Fitting a nanobody to the charged surface of a Blautia decarboxylase

A protein surface rich in charged and polar side chains is already comfortable in water. A binder must replace the water it displaces with suitable partners, cover what little greasy surface there is, and avoid crowding like charges together. That is the problem at this site on a probable aromatic acid decarboxylase from Blautia. Our binder is a nanobody, numbered sequentially along its chain, as is the target, rather than by an antibody scheme.

The target sequence, possibly one domain of the protein: MRKRLIIGMSGASGAPLTIELLKQLQQYKEIIEIHLIVTKGAEMTLEQETDYTLEQLYALADEVHDNYNIGAGPASGSYRTMGMIVIPCSMKTLAGIVSGYSDNLVLRAADITLKERRKKISLPENGLSRYGNLSNNRCLC

The starting nanobody: QVQLQESGGGLVQPGGSLRLSCAASGSIANFKKFGWYRQPPGKQREWVATITRSGIEIYADSVKGRFAISRDNAKNTVYLQMNDLKPEDTAVYYCNAHKTGSLSWGQGTQVTVSS

The predicted pose of the binder on its target:
Amino acid sequence: MRKRLIIGMSGASGAPLTIELLKQLQQYKEIIEIHLIVTKGAEMTLEQETDYTLEQLYALADEVHDNYNIGAGPASGSYRTMGMIVIPCSMKTLAGIVSGYSDNLVLRAADITLKERRKKISLPENGLSRYGNLSNNRCLC
Amino acid sequence: QVQLQESGGGLVQPGGSLRLSCAASGSIANFKKFGWYRQPPGKQREWVATITRSGIEIYADSVKGRFAISRDNAKNTVYLQMNDLKPEDTAVYYCNAHKTGSLSWGQGTQVTVSS
């Protein structure tokens, strides 16, 4: 049974890091179901910093959720996930997470992940150690 | 669940080419995406390439520019054209299909690049 991993991509500098993480996650498709949420700012930095189109980025995910659809699964505590990574994490997104401001799906999913006290993510060591483990109290930026 | 069968593997010299085929037991037109993966001797399976229903292609860095993924909906077949093959490309190659809620895998085909 695959576990859901939520990947939030904010508009901070570092779009190539998200792409590299998603590429590394491809080899774990039997274990991890990749759920991607992309902010409007992240769409801009993707175009500015990489040669990837949004559709190419989406191709690396199993499910893509509209950041403006706060009724989507990641916004619900009953939507079981192994945790969430926000990469890169803008200061605006971080402030929203810390304050509990939840006006979009990235922020809503992060808030629920922290409140549910989900386990620290323990990924296989073969290429993902540079991203560390999520804690239920931290945004991994 | 769709059944997938890879073929086209074999022994090839460095710099050579092979074309792998992944034949599906049913229509592939509505699958979200297909991928090629490989498992080198003694290593974990690694991702090689993905093609989406709309034709978007994404490649691992190690094969970009040398490999080309394609699909033929009329033949229910996905292909991997492998050019400029290197000894490190030696592996069992698997295709997979991503359908709503499920992944299907083929049984694999051996590619050996012998120096």

Nothing here is measured: every structure and every verdict on binding comes from computation. Each candidate alters the incumbent, the best design so far, and is compared with it. Changes always refer to the nanobody.

1. The first candidate combines I56R and L103Q. Ile56, in the CDR2 loop, rests against the target's Glu55 and Gln56, while Leu103, in CDR3, lies against the target's Lys29. Is this variant predicted to retain less affinity than the incumbent? Yes, far less. The model cannot place the nanobody reliably, so there are no new contacts to read. Both changes replace hydrophobic side chains with polar ones, and either could be responsible.

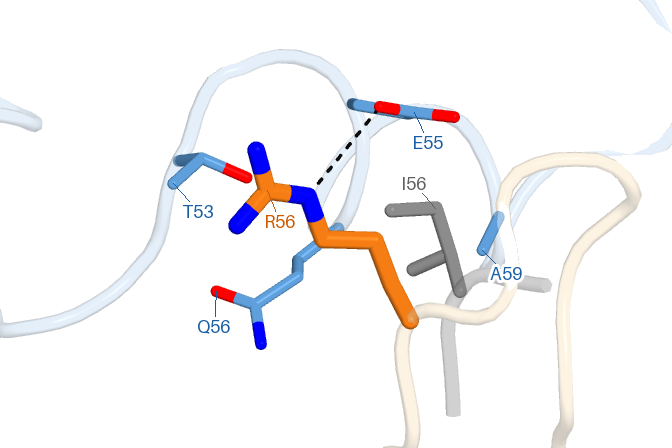
I56R beside the target's Glu55 and Gln56, with the old side chain gray, the new one orange and target residues blue, as in all the close-ups. Dashes in these pictures mark polar contacts in a single prediction; only those that persist from model to model count as bonds in the text.

2. Thr52, in CDR2, touches Ala59 on a target helix. Would T52I disrupt binding? Yes, predicted binding suffers. Isoleucine keeps the alanine contact and reaches the target's Glu55, and the nanobody's His98 meets the target's Lys29. Added contact is not enough, perhaps because a larger, greasier group now sits beside a carboxylate that prefers water.

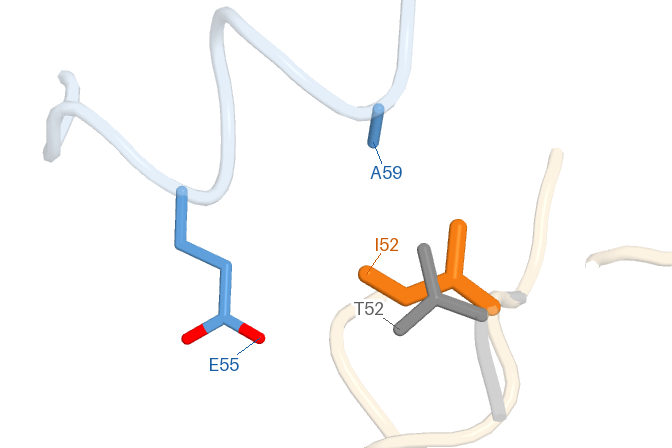
T52I with the target's Glu55 and Ala59.

3. Ser54, in CDR2, has no consistent partner, and Leu103 lies against the target's Lys29. If we swap in S54R and L103N, does the modelled hold differ? Yes, it holds on better. Arg54 forms a salt bridge with the target's Glu55, and Asn103 stays against Lys29. Elsewhere, the nanobody's Ile58, Asn96 and Thr100 engage the target's Tyr52, Lys29 and Glu63, respectively. A complementary charge and a more polar neighbor for lysine both make sense, though we cannot divide the credit. This candidate becomes the incumbent.

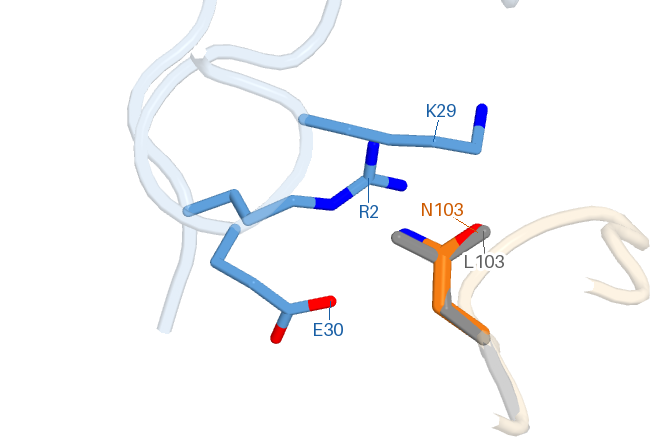
L103N near the target's Arg2, Lys29 and Glu30.

4. Lys33, in CDR1, hydrogen-bonds to the target's backbone at Ala59 and Ala61 and, in this incumbent, pairs with its Asp62. It also sits near a like charge, the target's Lys29. Does K33N leave less predicted affinity? Yes, it retains less. Asparagine keeps only the bond to Ala59, and the nanobody's Trp105 loses touch with Lys29. The lysine's reach and charge appear to be worth the nearby repulsion.

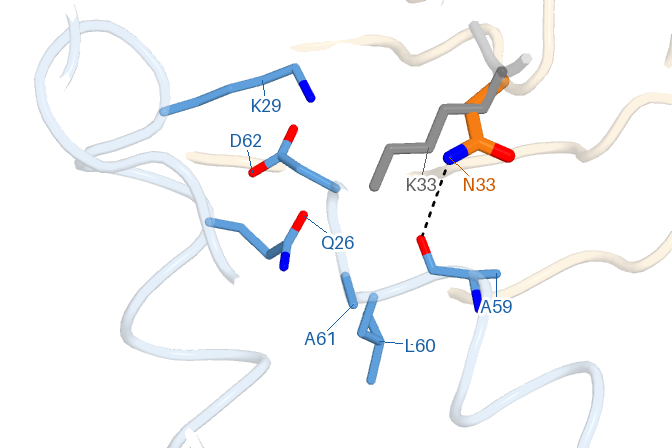
K33N among the target's Lys29, Ala59, Ala61 and Asp62.

5. In CDR2, Arg54 pairs with the target's Glu55, and Ile56 leans on that glutamate and the neighboring Gln56. Would R54G with I56L disrupt binding? Yes, severely, according to the prediction. Leucine keeps the isoleucine's partners, but glycine has none. The nanobody's Lys33 also loses the target's Asp62, and its Thr52 loses the target's Ala59. A lost charge, a floppier loop or the different branching of leucine could each contribute.

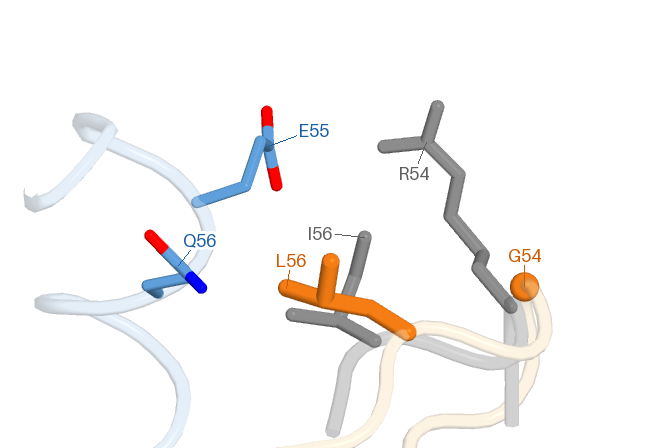
I56L and R54G with the target's Glu55 and Gln56.

6. Lys33 bonds to the target's backbone and Asp62, while Asn103 sits against the target's Lys29. With K33F and N103D swapped in, does the nanobody hold on any differently? Yes, its computed hold is far weaker. Phenylalanine touches the target's Ala59 but cannot replace the hydrogen bonds. Asp103 forms salt bridges with the target's Arg2 and Lys29, yet also approaches its negative Asp62. The new bridges apparently cannot offset the pair's costs.

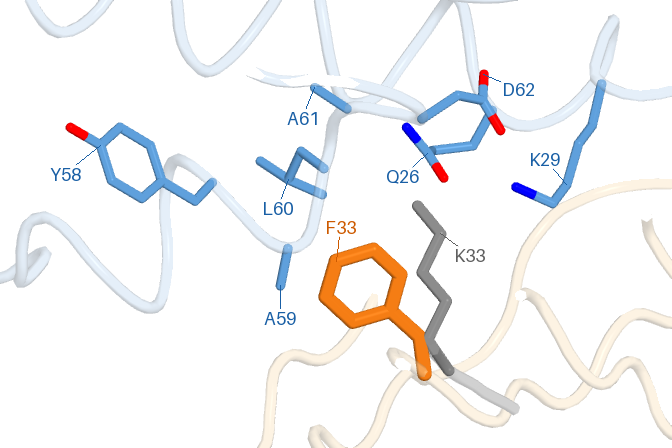
K33F among the target's Lys29, Ala59, Ala61 and Asp62.

7. Next come K33R, at the lysine that bonds to the target's backbone and Asp62, and T100P, at a CDR3 threonine that hydrogen-bonds to the target's Glu63. Is less affinity expected? Yes, much less. Arginine keeps the lysine's partners and adds a hydrogen bond to the target's Gln26, while proline only grazes Glu63. The nanobody's His98 and Asn103 meet the target's Arg2, and its Trp105 leaves the target's Lys29. These contacts do not explain so large a drop.

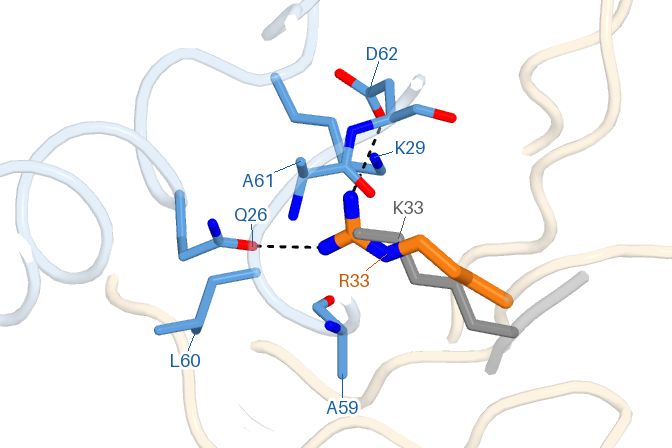
K33R with the target's Gln26, Lys29, Ala59, Ala61 and Asp62.

8. Would T100P alone, replacing that hydrogen-bond donor to the target's Glu63, disrupt binding? No, predicted binding looks undisturbed, and the incumbent stays. Proline again merely brushes the glutamate, so the bond seems dispensable. The previous loss therefore points to K33R, alone or in combination with the proline.

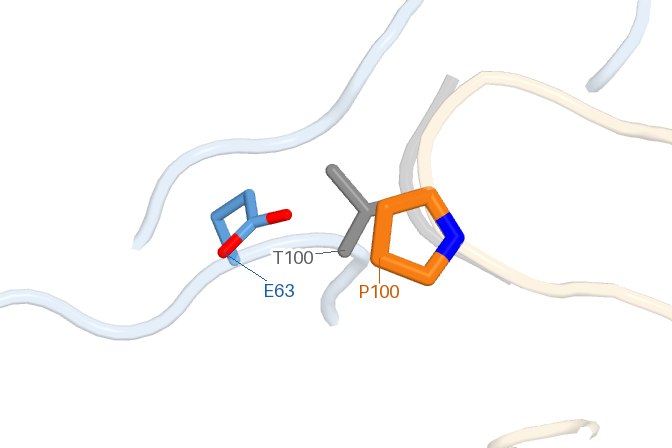
T100P beside the target's Glu63.

9. Lys32, in CDR1, forms a salt bridge with Glu63 on a target strand, and Ile56 covers the target's Glu55 and Gln56. If we swap in K32R and I56P, does the hold differ? Yes, the modelled hold weakens sharply. Arg32 keeps the bridge, and both it and the nanobody's His98 bond to the target's backbone at Asp62. Proline keeps Glu55 but loses Gln56. It may also distort CDR2, making it the likelier culprit, though neither change is tested alone.

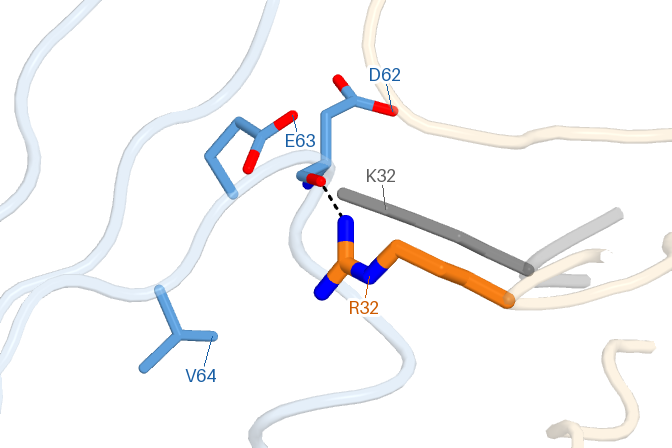
K32R with the target's Asp62, Glu63 and Val64.

10. Thr50, in CDR2, makes only glancing contact with the target's Ala59. Does the T50S variant retain less predicted affinity? No, about the same, so it is not kept. Serine has no regular partner, and the nanobody's Ile58 picks up Ala59 while leaving the target's Tyr52. The nanobody's Lys33 and Trp105 lose the target's Asp62 and Lys29, respectively. Neither these contacts nor the threonine's methyl group seems essential.

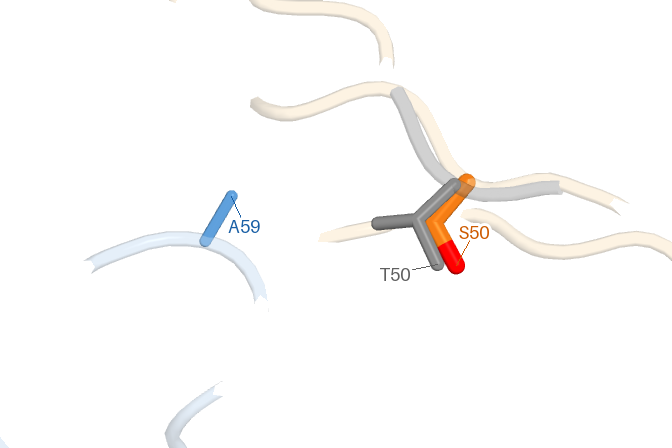
T50S near the target's Ala59.

11. Gly101, in CDR3, just skims the target's Glu33. Would G101Y disrupt binding? No, the prediction is essentially level, and glycine stays. The tyrosine finds no lasting contact, and the nanobody's Thr100 loses its bond to the target's Glu63. There is probably room for a ring here, but little for it to grip.

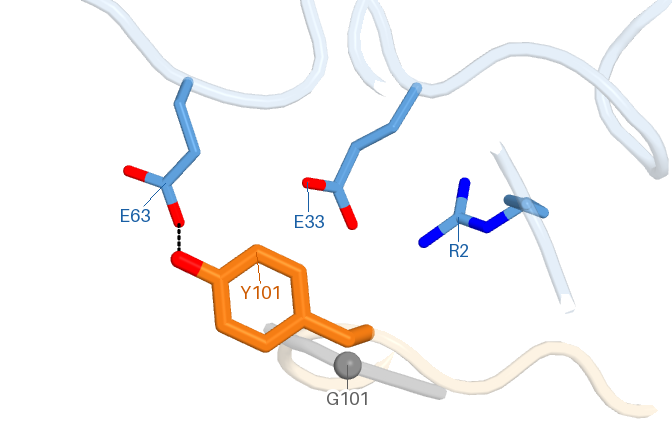
G101Y near the target's Arg2, Glu33 and Glu63.

12. In CDR2, Thr52 touches the target's Ala59, and Tyr59 lightly brushes the target's Lys23 and Tyr52. With T52I and Y59D in place, is the hold any different? Yes, it is predicted to loosen. Isoleucine still meets the alanine, while aspartate only grazes Lys23 and forms no salt bridge. T52I was unfavorable on the starting design too, so it may account for the loss, leaving the aspartate's effect uncertain.

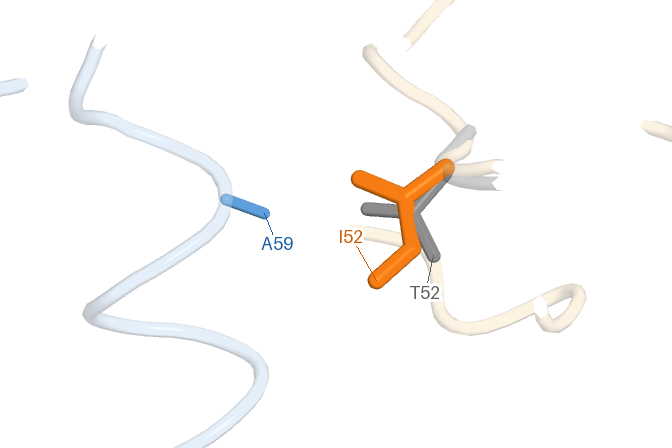
T52I beside the target's Ala59.

13. This candidate pairs K33R with N103S, replacing the lysine that bonds to the target's backbone and Asp62, and the asparagine against the target's Lys29. Is less affinity expected? Yes, it retains less. Arginine keeps Asp62 and the backbone bond to Ala59, but not the one to Ala61. Serine makes no stable contact, and the nanobody's Asn96 and Trp105 also leave Lys29. Either a poorer fit for arginine or the uncovering of Lys29 could explain it.

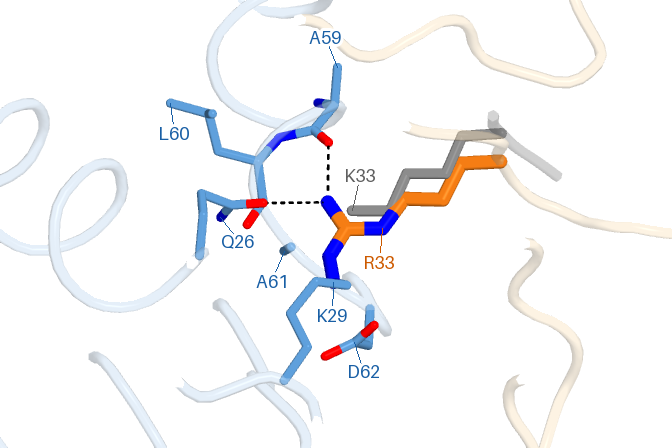
K33R among the target's Lys29, Ala59, Ala61 and Asp62.

14. Thr100 hydrogen-bonds to the target's Glu63. Would T100D disrupt binding? No, computed binding is about the same, and the incumbent stands. Aspartate settles on no partner, the backbone of the nanobody's Gly101 bonds to the target's Arg2, and the nanobody's Lys33 loses its bridge to the target's Asp62. As with proline, position 100 seems forgiving, perhaps because it can turn toward water.

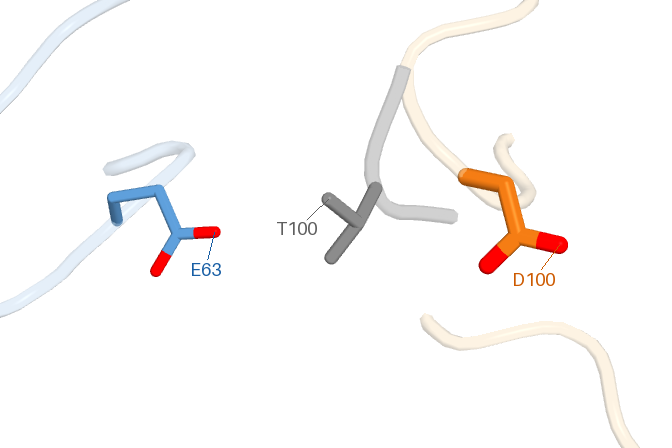
T100D near the target's Glu63.

15. Lys32 pairs with the target's Glu63, and Ile56 rests on the target's Glu55 and Gln56. If we swap in K32Y and I56W, does the nanobody hold on differently? Yes, the predicted hold is far worse, with no trustworthy docked arrangement. Removing a positive charge and adding a bulky ring on the helix are both plausible causes, but there are no contacts to judge by.

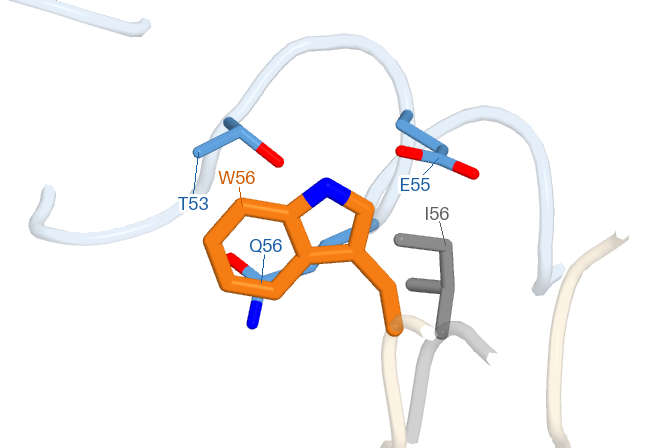
I56W with the target's Thr53, Glu55 and Gln56.

16. Lys33 reaches the target's Asp62 and its backbone at Ala59 and Ala61. Does K33P leave less predicted affinity? Yes, far less. Proline holds none of those partners. The nanobody's Lys32 also loses the target's Glu63, and its Tyr37 and Asn96 lose the target's Lys29. Such widespread losses suggest that proline both removes an anchor and reshapes CDR1.

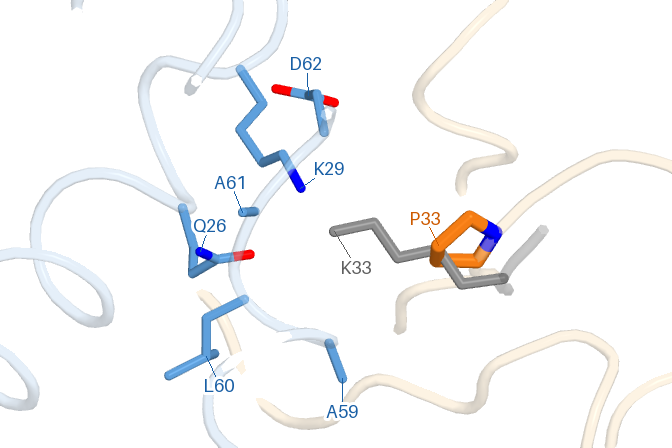
K33P among the target's Lys29, Ala59, Ala61 and Asp62.

17. Ile58, in CDR2, nestles against the target's Tyr52, Gln56 and Leu60. Would I58V disrupt binding? No, it enhances predicted binding, and this candidate becomes the incumbent. Valine keeps those partners and adds the target's Ala59. It is still branched and hydrophobic but a carbon smaller, which may let the nanobody settle more snugly against the helix.

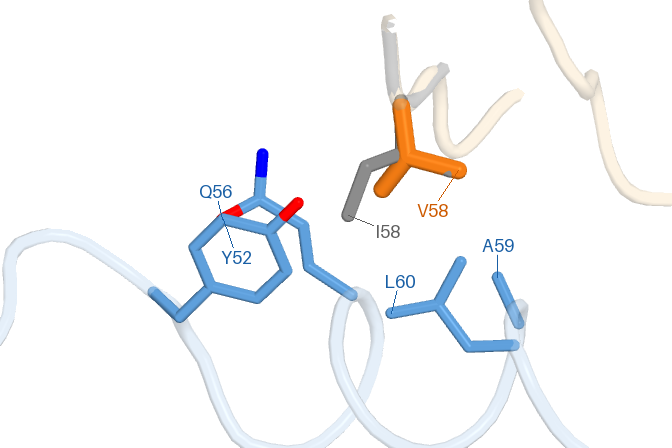
I58V with the target's Tyr52, Gln56, Ala59 and Leu60.

The best design overall carries S54R, I58V and L103N. It is predicted to bind better than the start, with moderate confidence in the modelled interface.

Its sequence: QVQLQESGGGLVQPGGSLRLSCAASGSIANFKKFGWYRQPPGKQREWVATITRRGIEVYADSVKGRFAISRDNAKNTVYLQMNDLKPEDTAVYYCNAHKTGSNSWGQGTQVTVSS

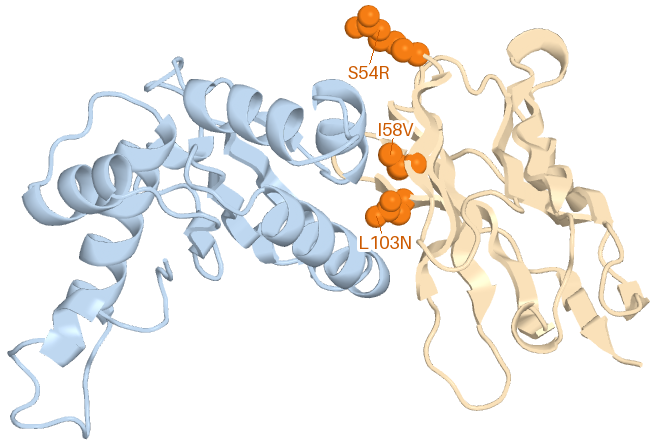
The final complex, with the target pale blue, the nanobody pale orange and the side chains that differ from the start as orange spheres.

So what does this target want? Along its helix from Glu55 to Leu60, the predictions favor compact, branched side chains on the nanobody: Thr52, Ile56 and Val58. Isoleucine at 52 fares worse, and so does every candidate replacing Ile56, though each of those carries a second change. In the framework, Trp47 covers the target's Lys23, Gln26 and Leu60, and Trp105 bonds to its Glu30, but neither is tested.

For the target's backbone at Ala59 and Ala61, the predictions favor the long, slender hydrogen-bond donor Lys33. Asparagine and proline do worse there, as do the candidates carrying phenylalanine or arginine. They also favor keeping Lys32 opposite the target's Glu63, on less direct evidence. Arg54 and Asn103 are favored as a pair: the asparagine hydrogen-bonds to the target's Lys29 in the final model, while the arginine's bridge to the target's Glu55 is no longer a clear feature.

Nanobody positions 50, 100 and 101 tolerate the changes tried but gain nothing from them. Above all, the predictions favor leaving Lys33 alone, keeping extra bulk off the helix, and not mistaking an added contact for a better fit.